# Tuning a minibinder against RelB4

The target is the putative antitoxin RelB4 from Methanocaldococcus jannaschii.

Target sequence: MILMVKAIVDITDENNRIINIVKAKYNLRDKSQAINKIIEEYAEFLLEDELKPEYIEKIRNIMKNEKPIYIGSIENLKKRYLGE

Starting binder: SLNIEIILWSSAALDFLGTLEERVRKDPETLAIARGLRSAVREIGEAKERGEPASEKTHDELSAATEALLRRPLHPSIKAELRMVVYGEPISQ

Backbone model:
């Protein structure tokens, strides 16, 4: 069963402006759709996209058991890579 | 100028990229880059197993795809792991 919840919330003027931008960007009918869109996308970022420590450890174990391949060096790679 | 050594753990990279492709399934542009990167990694690893050098073109494809992928909107932990398995950089938090 899908449960719908209604709430009254205080939203800063800045965040209300962002909600309206999201609403326009995705051509949504109302602010509720925009808020749910933001929450759904942030939930993917926060709850699903971060690599779990257990998975990182698995990768480290694979690395311990293989010989790496030297490919070469790339000038200026450090700038691009660290500048993100 | 600073040079960074590119050190590839091909098996770890293949496992990681398979996981990444599942995660970015809804983003066709990022998915295409990840698939291209996995193809280059596989080719380098297979050439190594045969005792053959992989082509300079394949190495260039690896570097270009890695850079393109790092510019995509990915979680920082994903980007850190990518750097580790392709460049041999320690994961930074």
């Amino acid at each position: 069963m899908i449960l719908m919840v209604k709430a009254i919330v205080d939203i800063t003027d800045e965040n209300n402006r962002i909600i309206n931008i999201v609403k326009a960007k995705y051509n949504l009918r109302d602010k509720s759709q925009a808020i749910n869109k933001i929450i759904e996308e942030y939930a993917e970022f926060l709850l699903e996209d971060e690599l779990k420590p257990e998975y990182i450890e698995k990768i480290r174990n694979i690395m311990k058991n293989e010989k790496p391949i030297y490919i070469g060096s790339i000038e200026n790679l450090k700038k691009r890579y660290l500048g993100e | 100028s600073l040079n960074i050594e590119i050190i590839l753990w091909s098996s770890a990279a293949l496992d990681f990229l398979g996981t990444l492709e599942e995660r970015v399934r809804k983003d066709p542009e990022t998915l295409a880059i990840a698939r291209g990167l996995r193809s280059a990694v596989r080719e380098i690893g297979e050439a190594k197993e045969r005792g053959e050098p992989a082509s300079e073109k394949t190495h260039d494809e690896l570097s270009a795809a890695t850079e393109a992928l790092l510019r995509r909107p990915l979680h920082p932990s994903i980007k850190a792991e990518l750097r580790m398995v392709v460049y041999g950089e320690p994961i930074s938090q």

All structures and binding outcomes here are computed predictions, with no experimental measurement behind them.

## Trial 1: S10P/E56L/I91F

Problem: My budget covers only variants that improve binding. Does S10P/E56L/I91F qualify?

Solution: It qualifies; predicted binding rises sharply, making this the incumbent, the design to beat. Binder position 10 trades a backbone hydrogen bond to target E66 for packing against target I69. Binder E56 has no lasting partner, whereas leucine reaches target L77 and Y81, plausibly covering a hydrophobic patch. Binder position 91 loses contact with target R60. All three mutations carry forward, their separate contributions unknown.

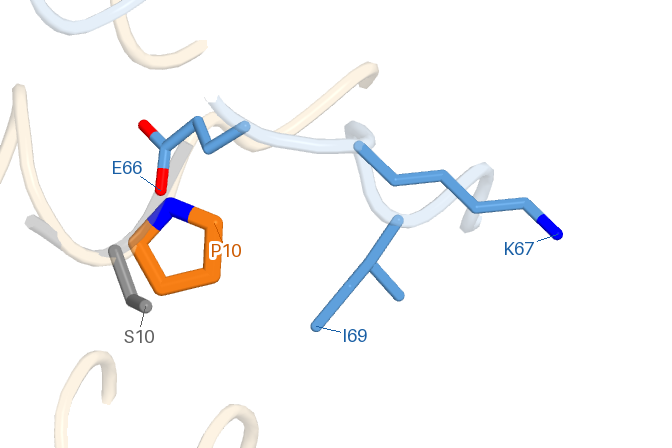
S10P beside target E66, K67 and I69, with the old side chain gray, the new one orange and target residues blue. Here and below, any dashes link polar atoms that lie close in one sampled model; the text goes by what most predictions agree on, which may be fewer bonds.

## Trial 2: A12W/D15V/F16Y

Problem: Does A12W/D15V/F16Y make this a weaker binder?

Solution: Yes, far weaker in prediction, with no reliable bound structure. In the incumbent, A12 sits against target I62, while D15 hydrogen-bonds to target Y55 and pairs with target K58. Tryptophan may be too large, and valine cannot make aspartate's side-chain bonds, but no single cause is isolated.

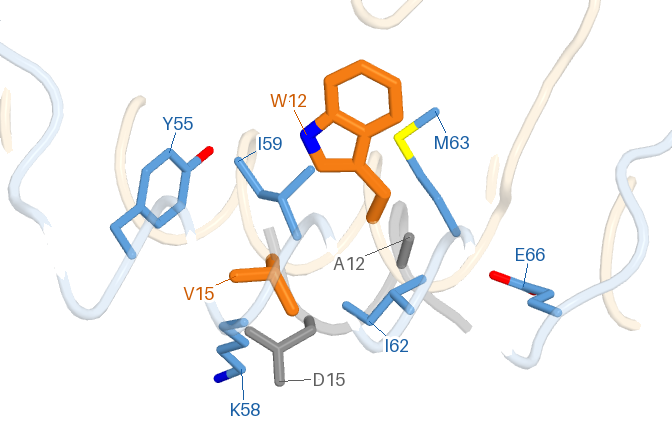
D15V and A12W among target Y55, K58, I62 and E66.

## Trial 3: P10L

Problem: Which direction does affinity move with P10L?

Solution: Steeply downward, as modelled. Binder P10 rests on target I69, but with leucine the binder cannot be placed with confidence. Since serine and proline both allow a bound structure, the start of this helix may need a compact residue.

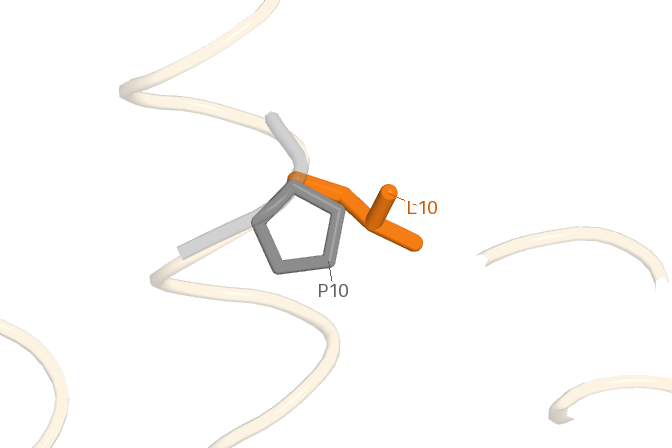
P10L, with the old binder superimposed on the new pose.

## Trial 4: L8V/S11K

Problem: If only improvements are worth making, does L8V/S11K qualify?

Solution: It doesn't; predicted binding is flat. Binder V8 keeps leucine's backbone pairing with target I69 and its contact with target I71. Binder K11 replaces a side-chain hydrogen bond to target E66 with packing, while retaining the backbone bond. Those preserved backbone interactions may explain the tolerance.

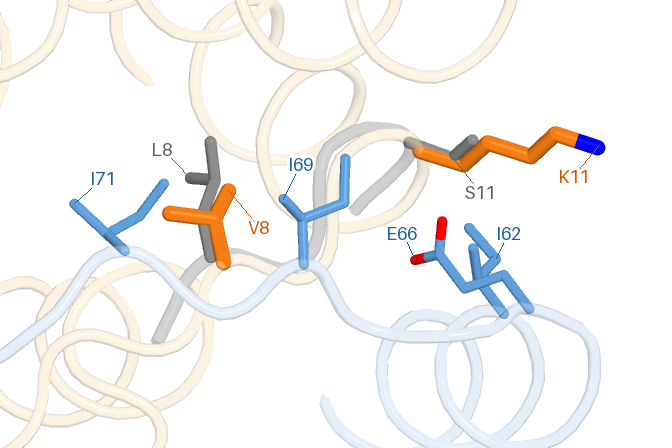
L8V and S11K near target E66, I69 and I71.

## Trial 5: W9N

Problem: Does W9N weaken the binder?

Solution: No, computed binding is essentially unchanged. Binder W9 spreads across target M63, E66 and P68, whereas asparagine retains only M63. The large ring's extra reach appears dispensable, but without a gain the incumbent stays.

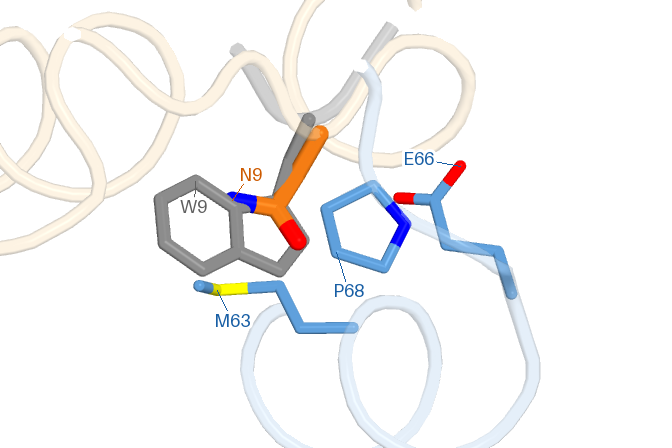
W9N beside target M63, E66 and P68.

## Trial 6: E5Y/L8W/T19L

Problem: Which way does affinity go with E5Y/L8W/T19L?

Solution: Far downward, by prediction. Binder Y5 and L19 still touch target Y70 and Y55, respectively, but lose the hydrogen bonds to them. At binder position 8, packing shifts from target I71 to P68, and binder I6 loses its backbone pairing with target I71 and G72. A disturbed strand pairing is a plausible cause, though any of the mutations could contribute.

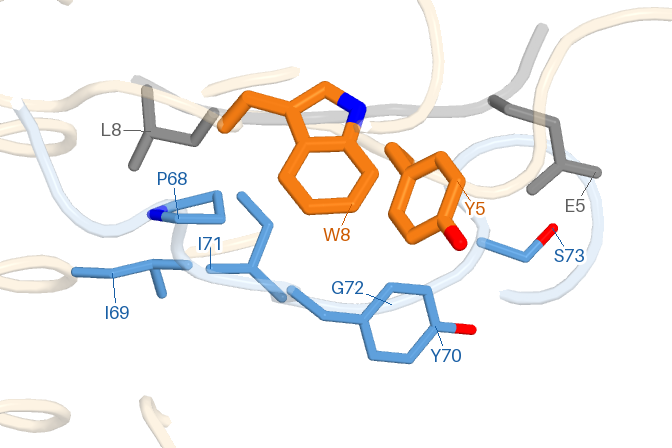
L8W and E5Y along target P68 through S73.

## Trial 7: F16Y

Problem: Does F16Y earn a place in a budget reserved for stronger binders?

Solution: It doesn't; predicted binding goes down. Binder F16 only grazes target L51, Y55 and I59. Tyrosine settles against target L51 and bonds through its backbone to target Y55, but binder D15 and T19 lose their packing on target I62 and Y55. The added hydroxyl may nudge the helix out of its fit.

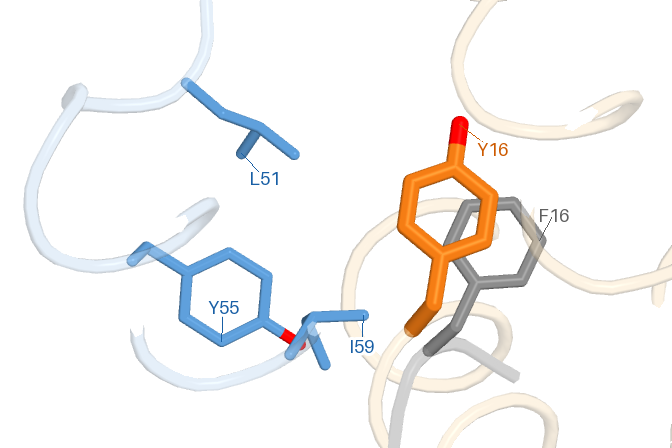
F16Y near target L51, Y55 and I59.

## Trial 8: N3L/S77N

Problem: Is the binder weaker with N3L/S77N?

Solution: Yes, it is predicted to be weaker. Binder position 3 keeps target S73 and adds E75. Binder position 77 retains its hydrogen bond to the target L51 backbone and adds packing on target E50 and L51. These contacts do not explain the decline.

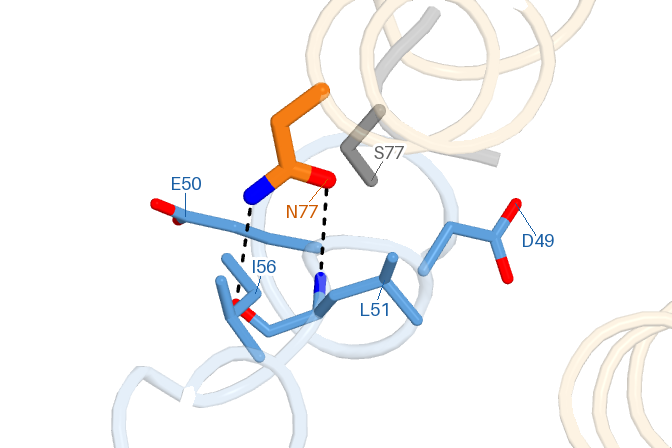
S77N beside target D49, E50, L51 and I56.

## Trial 9: I6E/S11R/A12Y

Problem: Where does I6E/S11R/A12Y take affinity?

Solution: Sharply downward in the prediction, leaving no trustworthy pose. The incumbent's I6 lies against target I71 and I74, a nonpolar setting likely to disfavor glutamate. Tyrosine may also crowd the space binder A12 occupies beside target I62. Neither effect can be separated from that of S11R.

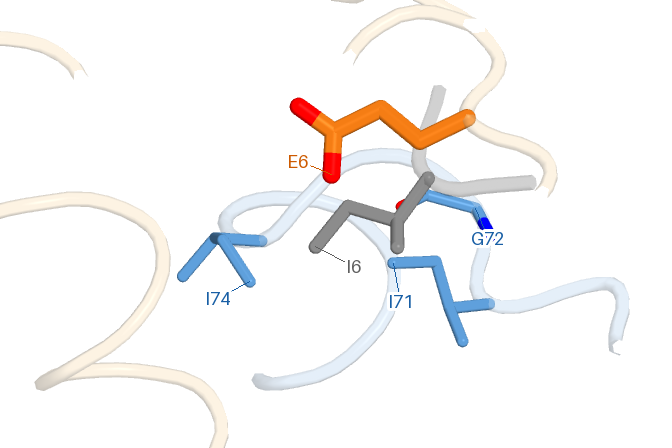
I6E near target I71, G72 and I74.

## Trial 10: I4R/D60E

Problem: I can afford only gains in binding. Does I4R/D60E qualify?

Solution: It qualifies; predicted binding goes up, and both mutations join the incumbent. Binder position 4 merely brushes the target before and after, while E60 preserves aspartate's salt bridge to target K78. The longer glutamate might reach that lysine more comfortably, but the contacts reveal no clear cause.

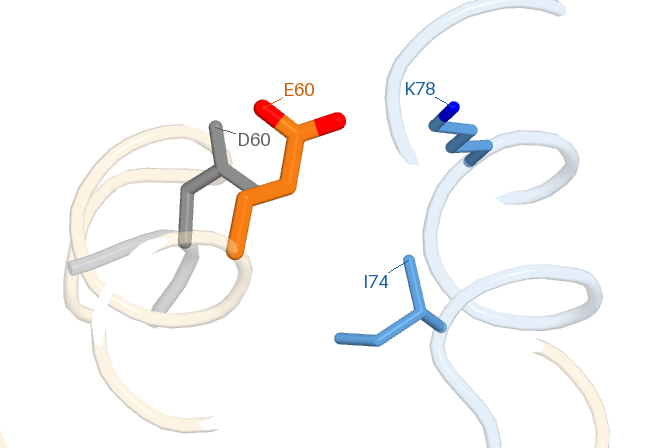
D60E beside target I74 and K78.

## Trial 11: H75K

Problem: Does H75K loosen the binder's hold?

Solution: No, modelled binding is about the same, so H75 stays. Histidine lies against target F45, D49 and E50. Lysine retains similar packing and donates hydrogen bonds to the backbone of target F45, L46 and E48. The cost of ordering a flexible, well-hydrated side chain may offset them.

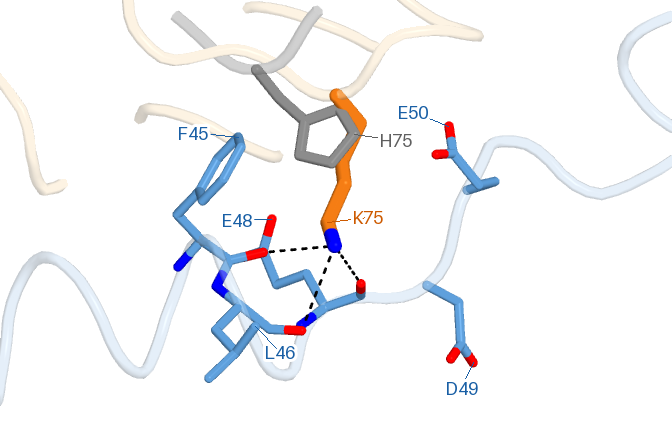
H75K among target F45, L46, E48, D49 and E50.

## Trial 12: W9I/D15W/H59M

Problem: Which direction does affinity move with W9I/D15W/H59M?

Solution: Predicted affinity falls a long way, and no dependable complex emerges. Tryptophan cannot reproduce binder D15's salt bridge to target K58 and may crowd target Y55. The earlier tolerance of W9N and the fall that accompanied D15V cast suspicion on binder position 15, without proving it responsible.

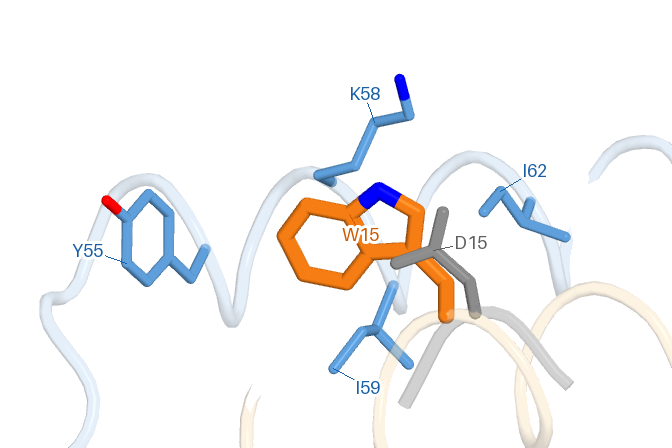
D15W among target Y55, K58, I59 and I62.

## Trial 13: H59Y/M84Y

Problem: Does H59Y/M84Y make the cut if binding must improve?

Solution: It doesn't; computed binding is level. Binder position 59 still meets target I71 and L77, and binder position 84 still meets target R60 and M63. Both sites seem to have room for tyrosine, with no net benefit from the pair.

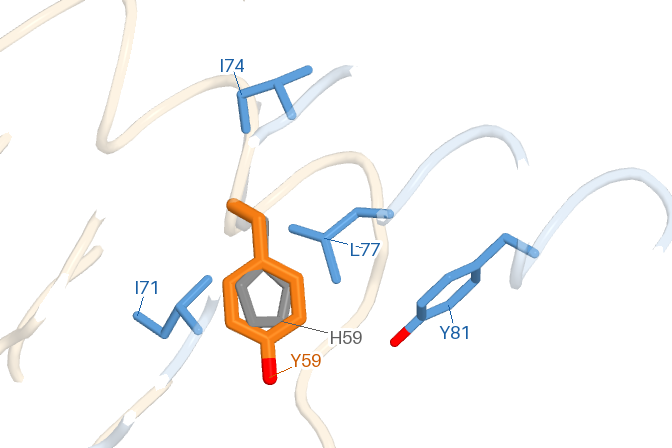
H59Y near target I71, I74, L77 and Y81.

## Trial 14: S63M/E81M

Problem: Does S63M/E81M make a weaker binder?

Solution: No, predicted binding holds steady, and the incumbent remains. Binder position 63 touches target I74 either way. Binder M81 gives up glutamate's salt bridge to target R60, keeps target L51 and I59, and adds I56. Gains and losses may cancel across the pair.

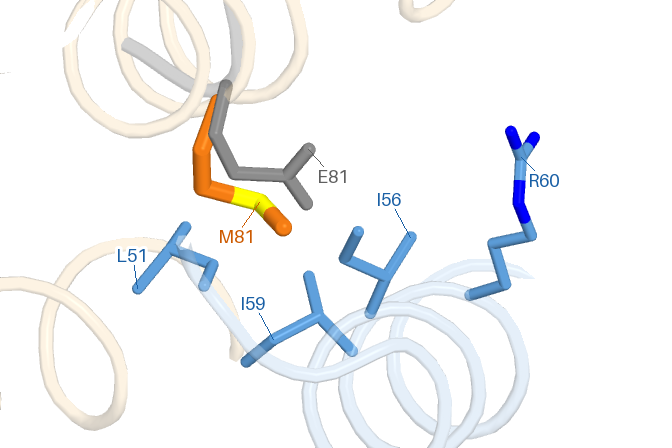
E81M beside target L51, I56, I59 and R60.

## Trial 15: I44W

Problem: Which way does I44W shift affinity?

Solution: Downward, as computed. Binder I44 touches target I71, and tryptophan extends to target I69 as well. However, binder I6 and I7 lose contact with target I74 and P68, and binder L2 loses its backbone bond to target E75. The bulky ring may displace the binder's nearby strand.

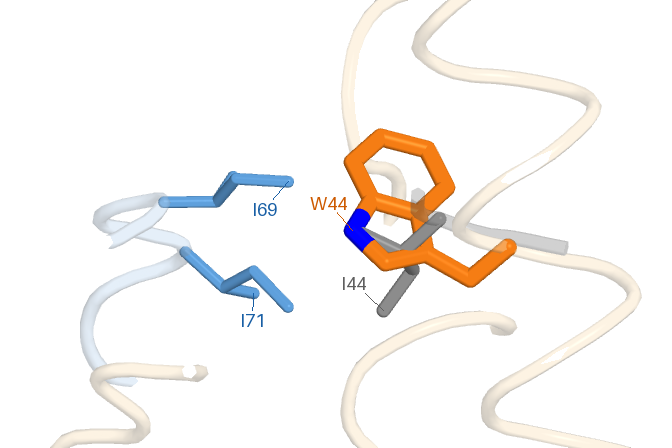
I44W beside target I69 and I71.

## Trial 16: E81M

Problem: With funds only for improvements, does E81M alone qualify?

Solution: It qualifies narrowly; predicted binding rises slightly, and the incumbent takes M81. Methionine again exchanges the salt bridge to target R60 for broader packing across target L51, I56 and I59, a cluster that seems to prefer a nonpolar partner. S63M may have masked this small gain in trial 14.

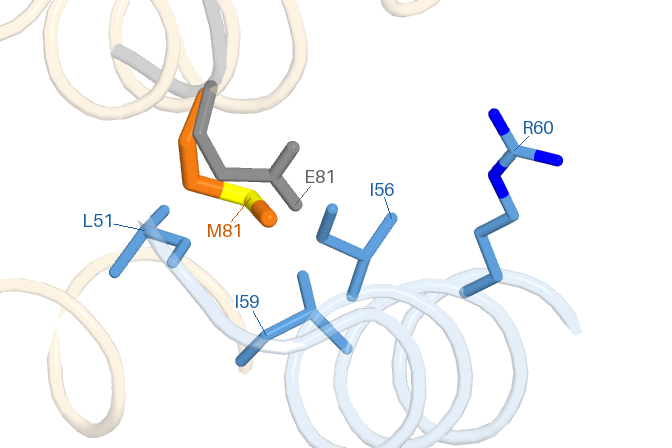
E81M among target L51, I56, I59 and R60.

## The resulting design: I4R/S10P/E56L/D60E/E81M/I91F

The best design overall comes from trial 16. It is predicted to bind far better than the start, with moderate confidence in the modelled interface.

Final sequence: SLNREIILWPSAALDFLGTLEERVRKDPETLAIARGLRSAVREIGEAKERGEPASLKTHEELSAATEALLRRPLHPSIKAMLRMVVYGEPFSQ

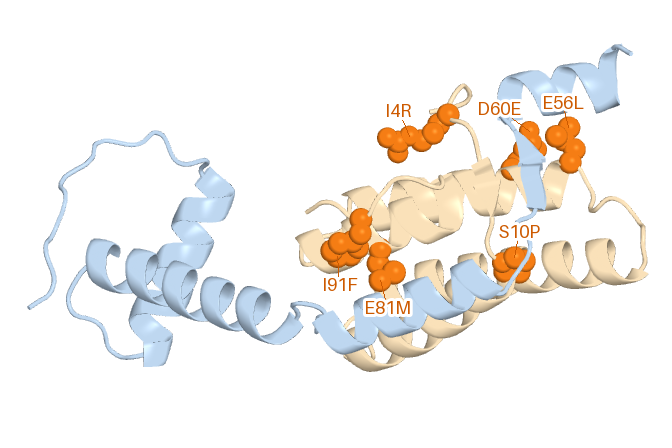
The whole final complex, with the target pale blue, the binder pale orange and side chains that differ from the start as orange spheres.

## What RelB4 wants from a binder

The predictions favor an intact binder strand at positions 6–8, paired with the backbone of target I69, I71 and G72. Moderately sized aliphatic side chains suit binder positions 6, 8 and nearby 44. In the following binder helix, they favor compact P10 and A12, phenylalanine over tyrosine at 16, and polar D15 and T19 bonding to target Y55, with the aspartate also engaging target K58.

Elsewhere, the favored binder places nonpolar L56 against target L77 and Y81, and acidic E60 beside target K78. Like most of the strand and helix preferences, these rest on combined mutations. Methionine at binder position 81 has a small predicted benefit of its own against target L51, I56 and I59.

The predictions discourage charge at binder position 6, loss of D15, and extra bulk at binder positions 8, 10, 12, 16 and 44, with direct single-mutation evidence for P10L, F16Y and I44W. They favor preserving the existing fit over simply adding contacts.